# Mutating a minibinder against a Tae4 amidase

The surface this binder covers is mostly loops, with a few helical residues and a little strand. It combines a glycine-rich stretch, exposed aromatic rings and charged patches, and it belongs to a Tae4 family amidase from Massilia, a type VI secretion effector.

Target sequence: MKPSYAQVLQHFPAHTSRHELYSEIGWDDLSNNPAYMNTCAVRMSYGLLRAGVPLPGARIKAKSGPLAGKYIEPGQAKLSEILKIVWGKPEVYPDEDAARVGIGDRTGVISFFRIGGGPIGHIDLIAQRPGSRFQDCARTCYWAAKPIWFWPLN

Starting binder, 91 residues: QEREAEARRAANAALAIELRELLYDDPDYRRLPPSHRRIVDRGLDELARSGNPAFRRYVQRNRARLAREGSRLARMSRDELAAFFDRVRRQ

Backbone model:
């Protein structure tokens, strides 16, 4: 079941520091681990789980806080595959220009693959900037990605 | 040649992600208006996107002081930020 954009956004920890986020979910031991420096999928998992979206196959258990006992997916690509299972096929765009046109004024989850041609991706919430034709991510958009996946949320 | 350019872009992308995570740990940076942070994000994305060596030099110059970089960026006006990234780009 797909939640609304607002339901995910209200739980999405866009501005919480990494240490505050990890402390809440009982991951203090991971706060200084370089493999967990990229927080994007943890934050998206948090928002999705709090909004009632199951994450089958997510790998790391939250030890404390509102999500205690639930599994969080810290990897962008794996979380994107989980969302394909839960929500079906995303809209797939080959680059920034296609994604900006195709997404338009819609809101939802955006996943950026192979940023700069490397193995690292980013997953975020996206919406149209008030008073503008441009879109903004809740944290950061990485438009140097190919491909870009998008799931609309009302 | 193309493999080397791809490797530079990939390395710069990893550095940009790490840098932005460190900046978000700075409360002064987190308090910036969204329009301010967008200028910083665009500047970093542009520097990283092309594999620009100026981005690597910027990170090397500022690595030891990264915890303070958010406060420094937070005190700049939007025009100062744009000029700053233009200067870094020209290095």
């Amino acid at each position: 079941m797909k939640p609304s954009y607002a339901q995910v956004l209200q739980h999405f920890p866009a501005h919480t520091s990494r240490h505050e986020l990890y402390s809440e979910i009982g991951w203090d031991d991971l706060s200084n681990n370089p493999a967990y420096m990229n927080t994007c999928a943890v934050r998206m998992s948090y928002g999705l789980l709090r909004a009632g979206v199951p994450l089958p196959g997510a790998r790391i258990k939250a030890k404390s806080g509102p999500l205690a006992g639930k599994y969080i997916e810290p990897g962008q690509a794996k979380l994107s595959e989980i969302l394909k299972i839960v929500w079906g096929k995303p809209e797939v765009y080959p680059d920034e220009d296609a994604a900006r046109v195709g997404i338009g004024d819609r809101t939802g989850v955006i996943s950026f693959f192979r940023i700069g041609g490397g193995p690292i991706g980013h997953i975020d919430l996206i919406a149209q900037r008030p008073g503008s034709r441009f879109q903004d991510c809740a944290r950061t958009c990485y438009w140097a990605a190919k491909p870009i996946w998008f799931w609309p949320l009302n | 040649q193309e493999r080397e350019a791809e490797a530079r872009r990939a390395a710069n992308a990893a550095l940009a992600i790490e840098l932005r995570e460190l900046l978000y740990d700075d409360p002064d940076y987190r308090r910036l208006p969204p329009s301010h942070r967008r200028i910083v994000d665009r500047g970093l994305d542009e520097l990283a996107r092309s594999g620009n060596p100026a981005f690597r030099r910027y990170v090397q110059r500022n690595r030891a002081r990264l915890a303070r970089e958010g406060s420094r960026l937070a005190r700049m006006s939007r025009d100062e930020l744009a000029a700053f990234f233009d200067r870094v780009r020209r290095q």

The binder meets this surface through its first three helices. All structures and binding outcomes here are computed, not measured. Each candidate is compared with the parent sequence, the best design up to that point.

## R to S at position 20, D to S at position 41

Binder R20, in helix 1, rests against target T140 and Y142, hydrogen-bonding to the tyrosine. D41, in helix 3, grazes target R139 and T140. Does this candidate gain or lose predicted affinity?

It gains, and both mutations are kept. S20 only brushes Y142, but S41 hydrogen-bonds to T140 and the R139 backbone, while binder D45 reaches the target's W143 backbone. Smaller side chains may let helix 3 settle closer, though neither mutation can be credited alone.

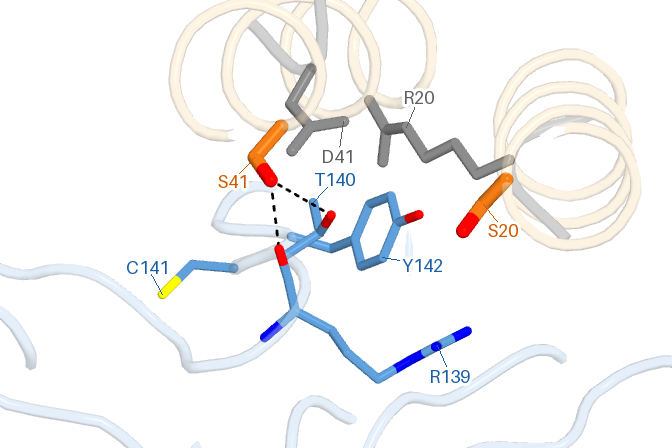
Positions 20 (R to S) and 41 (D to S) beside target R139, T140 and Y142, with old side chains gray, new ones orange and target residues blue. In every panel, a dashed line is a polar contact in that particular model; some don't hold up in repeat predictions, and the text doesn't count them.

## E to K at position 21

Binder E21, in helix 1, touches target M37, hydrogen-bonds to T39's side chain and backbone, and forms a salt bridge with R139. Is lysine a predicted improvement or a regression?

A severe regression. The binder can no longer be placed reliably, probably because a positive charge now faces an arginine-rich site.

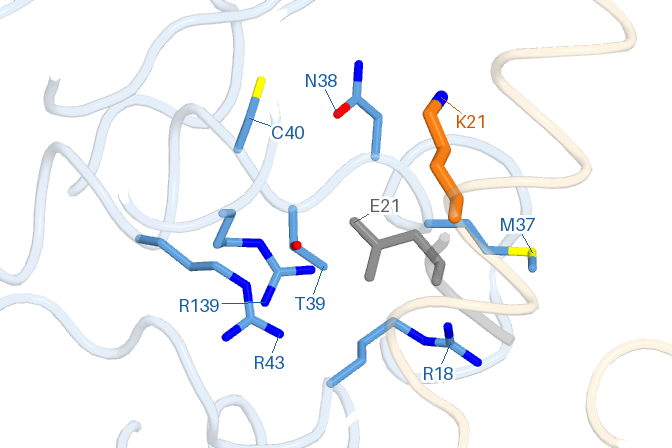
E to K at position 21, near target T39, R43 and R139.

## E to R at position 21

The same glutamate, held by target T39 and R139, becomes arginine. Is modelled binding stronger or weaker?

Weaker. R21 still touches M37 but loses the hydrogen bonds and salt bridge, and sits near the target's positive R18. Charge reversal again seems responsible.

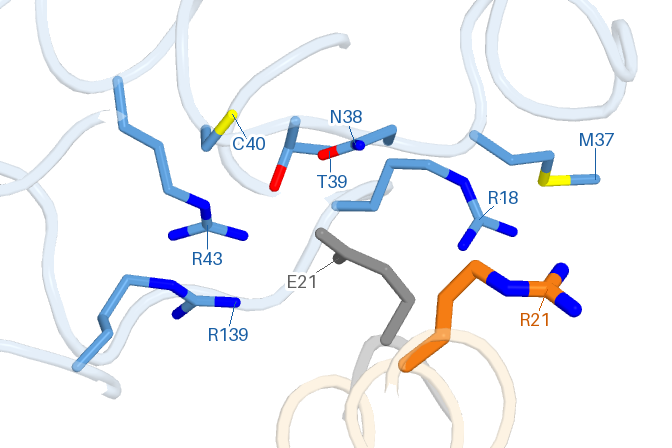
E to R at position 21, near target R18, M37 and R139.

## R to K at position 30

Binder R30, in helix 2, leans on target H15 and pairs with target E20. With lysine, should we expect a stronger or weaker binder?

Neither; it is predicted to be comparable, and the parent stays. K30 keeps both interactions, suggesting that either long, positive side chain serves.

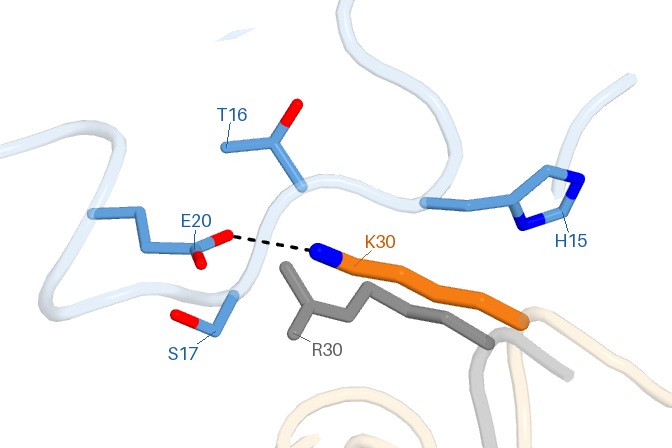
R to K at position 30, beside target H15 and E20.

## A to G at position 67

Binder A67, in helix 5, makes no lasting target contact. What happens to predicted binding?

It goes up, and glycine is carried forward. G67 also stays off the target, but binder Y24 now touches and hydrogen-bonds to target H15. Any effect is presumably indirect.

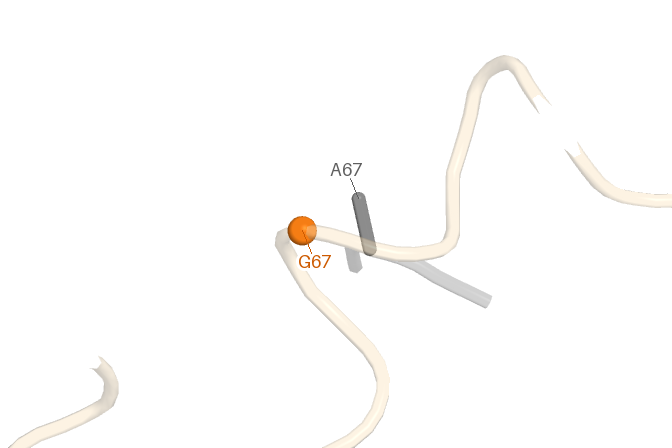
A to G at position 67, with no target residue close enough to draw.

## L to M at position 32

Binder L32 lies in a loop, without steady target contact. Does methionine gain or lose computed affinity?

Neither, so leucine stays. M32 remains off the interface, and losing the hydrogen bond between binder Y24 and target H15 has little apparent cost.

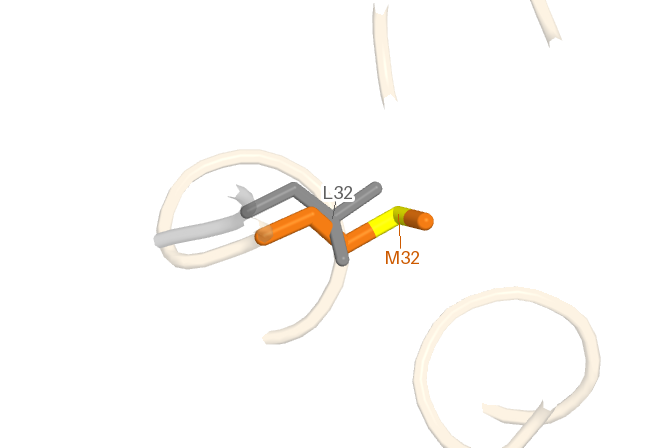
L to M at position 32, with no target residue close enough to draw.

## I to V at position 17, Q to E at position 60

Binder I17, in helix 1, nestles against target N38, I120 and Y142. Q60, in helix 4, has no steady target partner. Is the prediction an improvement or a regression?

A large regression. V17 keeps the same neighbours and E60 gains none. Looser packing or the added charge could matter, but the contacts do not explain so large a drop.

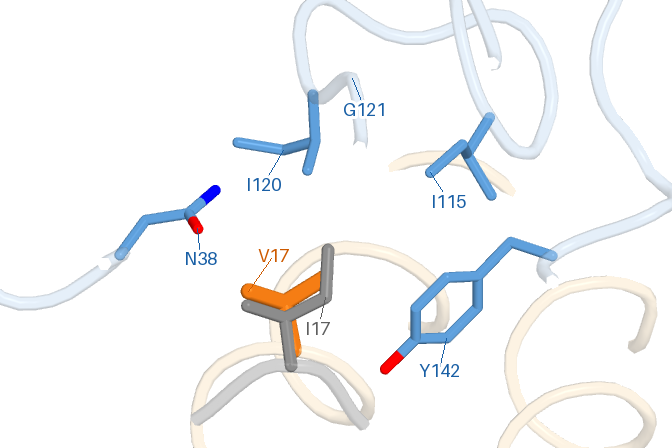
I to V at position 17, among target N38, I120 and Y142.

## E to D at position 6, A to E at position 10, A to Q at position 13

Along helix 1, binder E6 touches target G117, A10 shares a backbone hydrogen bond with G116, and A13 meets I115. Stronger or weaker in the prediction?

Much weaker. D6 just skims G116, E10 touches G118 without the backbone bond, and Q13 still meets I115. Bulkier residues may hold the helix off this glycine-rich loop, though the individual effects are unknown.

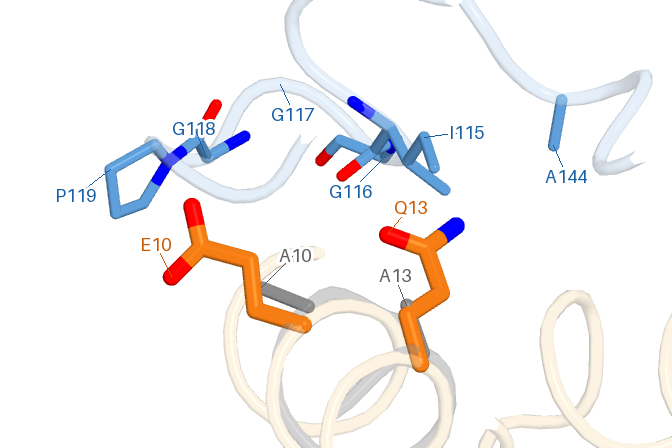
A to E at position 10 and A to Q at position 13, along target I115 to G118.

## S to Q at position 20, P to I at position 53

Binder S20 lightly touches target R139 and Y142, while P53, in helix 4, has no lasting contact. Would you expect a stronger or weaker binder?

The prediction is far weaker, although Q20 hydrogen-bonds to target T140 and Y142. I53 remains off the target. Crowding at 20 or an altered fold without proline could outweigh the new bonds.

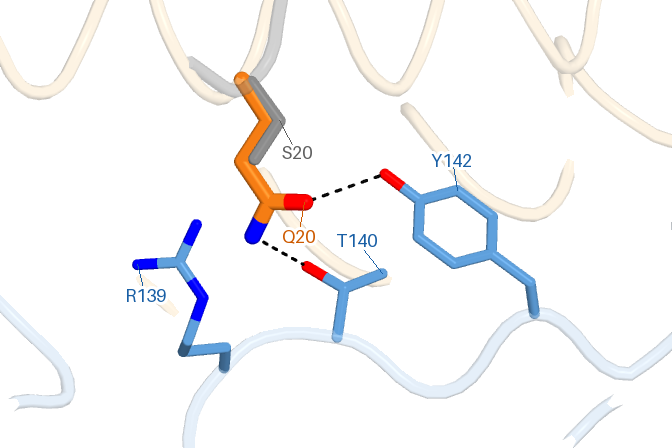
S to Q at position 20, beside target R139, T140 and Y142.

## A to R at position 7, A to I at position 11, Y to F at position 29

Binder A7 and A11, in helix 1, and Y29, in helix 2, all lack steady target contacts. Where does modelled binding go?

Up, and all three join the parent sequence. None of the new residues engages the target. Binder R30 gains a hydrogen bond to target H15's backbone while Y24 loses its bond to H15, an exchange that does not clearly explain the gain.

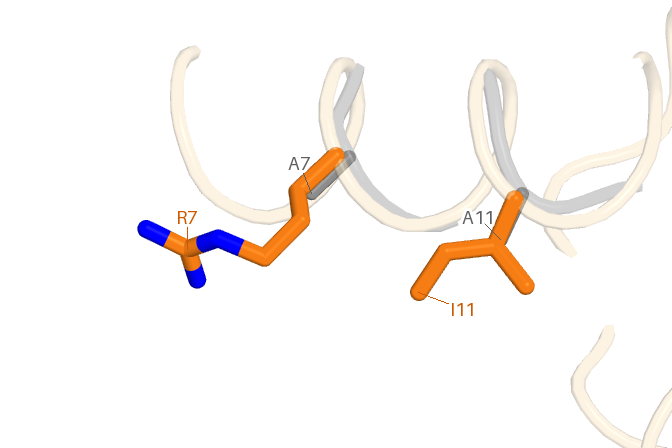
A to R at position 7 and A to I at position 11, with no target residue close enough to draw.

## I to V at position 17, R to Q at position 38, S to E at position 41

Binder I17 sits against target N38, I120 and Y142. In helix 3, R38 touches target D136 and the like-charged R129, and S41 bonds to R139 and T140. Is predicted affinity gained or lost?

Much is lost. V17 keeps its neighbours and Q38 hydrogen-bonds to D136, but E41 loses serine's hydrogen bonds. Binder E21 also loses a salt bridge to target R43. Glutamate may fit poorly at 41, though valine is also suspect.

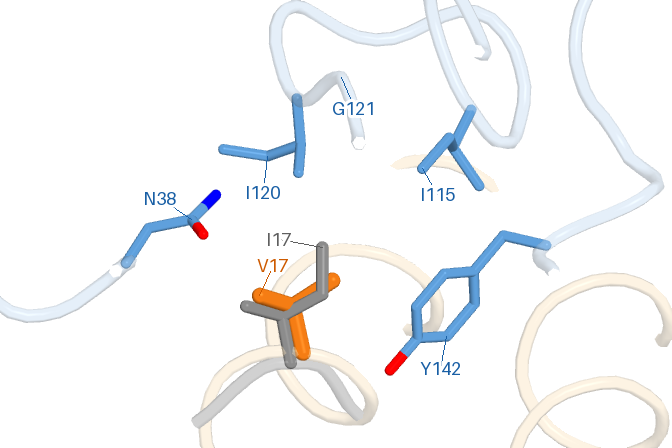
I to V at position 17, with target N38, I120 and Y142.

## Y to R at position 24, S to D at position 41, L to Q at position 44

Binder Y24, in helix 1, lies against target H15 and R139. In helix 3, S41 bonds to R139 and T140, and L44 brushes T140 and Y142. A computed improvement or a regression?

A steep regression. R24 hydrogen-bonds to T140 and the R139 backbone, but D41 and Q44 hardly reach the target. The salt bridges from binder E21 to target R43 and binder D25 to target R18 disappear, suggesting a shifted fit.

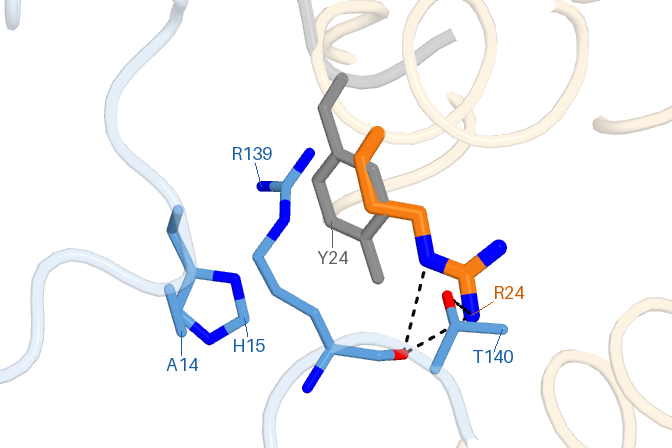
Y to R at position 24, near target H15, R139 and T140.

## A to D at position 16, R to L at position 30

Binder A16, in helix 1, grazes target Y142, and R30 holds target H15 and E20. Is predicted binding stronger or weaker?

Far weaker, with no dependable binding arrangement. Leucine cannot form the salt bridge that arginine and lysine make, and aspartate may bury a charge beside Y142. Either could be responsible.

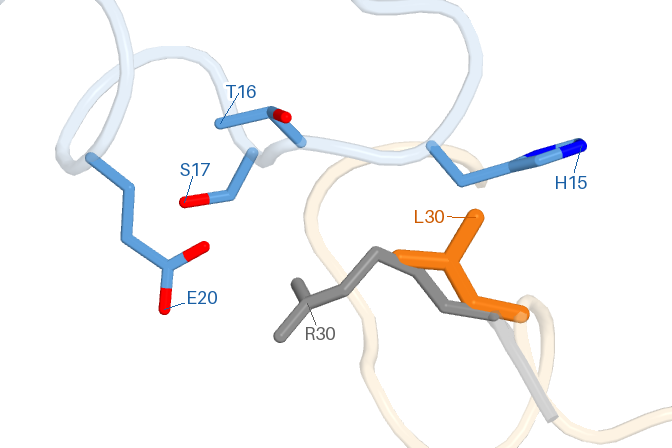
R to L at position 30, beside target H15 and E20.

## D to S at position 25

Binder D25, in helix 1, forms a salt bridge with target R18 and hydrogen-bonds to its backbone. Does serine make a stronger or weaker predicted binder?

A weaker one. S25 loses both interactions and only skims target S17, so the negative charge probably matters.

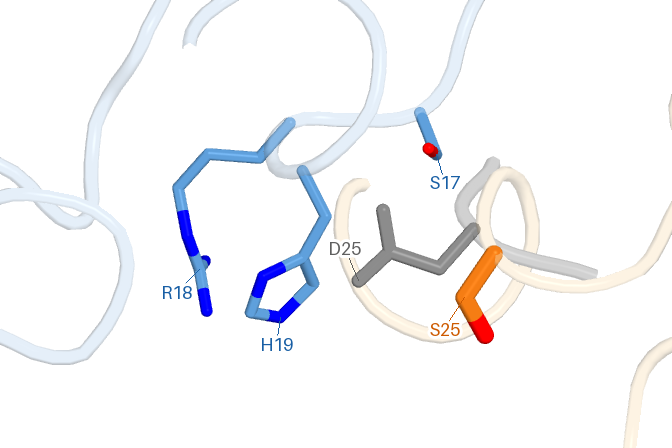
D to S at position 25, near target S17 and R18.

## I to G at position 17

Binder I17 fills the space beside target N38, I120 and Y142. What happens to computed binding without its side chain?

It falls. G17 retains only a faint touch on Y142, and binder E21 loses target R43. Lost hydrophobic packing is the likely cause. The drop is smaller than in either valine candidate, hinting that their accompanying mutations contributed.

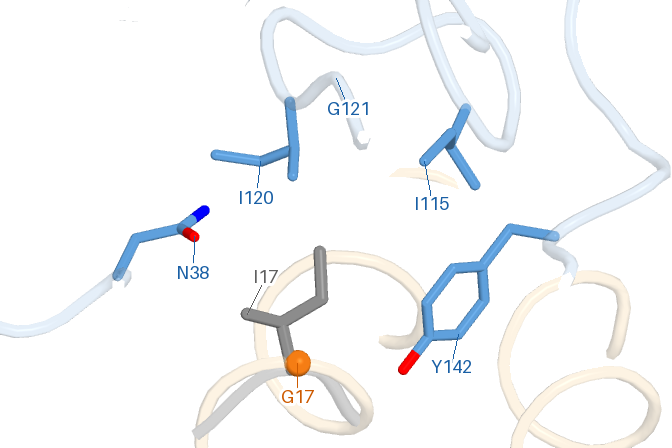
I to G at position 17, among target N38, I120 and Y142.

## What this target wants

The best design carries A to R at position 7, A to I at 11, R to S at 20, Y to F at 29, D to S at 41 and A to G at 67. Its interface is modelled with confidence, and its predicted binding is far better than the starting binder's.

Final binder: QEREAERRRAINAALAIELSELLYDDPDFRRLPPSHRRIVSRGLDELARSGNPAFRRYVQRNRARLGREGSRLARMSRDELAAFFDRVRRQ

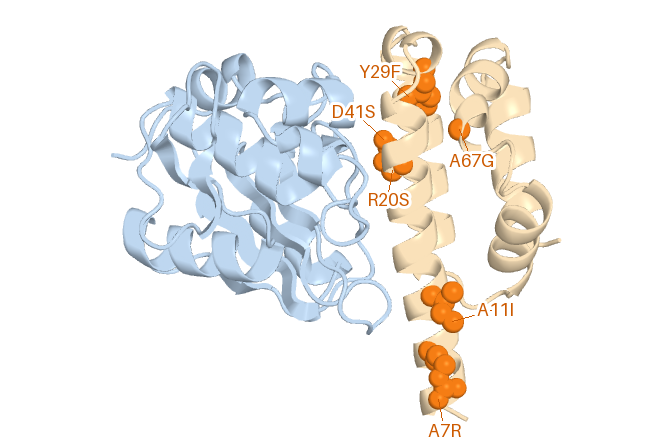
The whole final complex, target pale blue and binder pale orange, with side chains that differ from the start as orange spheres.

Single mutations give the firmest lessons. The predictions favor glutamate at binder position 21, facing target T39, R43 and R139, and aspartate at 25, facing R18. They favor isoleucine at 17, against target I120 and Y142, and accept arginine or lysine at 30, opposite target E20.

Less certainly, they favor serines at 20 and 41 beside the target's R139 to Y142 loop, tyrosine at 24, and alanines at 10, 13 and 16. Changes away from the interface can help, for reasons the contacts leave open. Avoid positive charge at 21, losing the acid at 25 and emptying position 17, and treat larger side chains against the target's loops with caution, even when they add hydrogen bonds.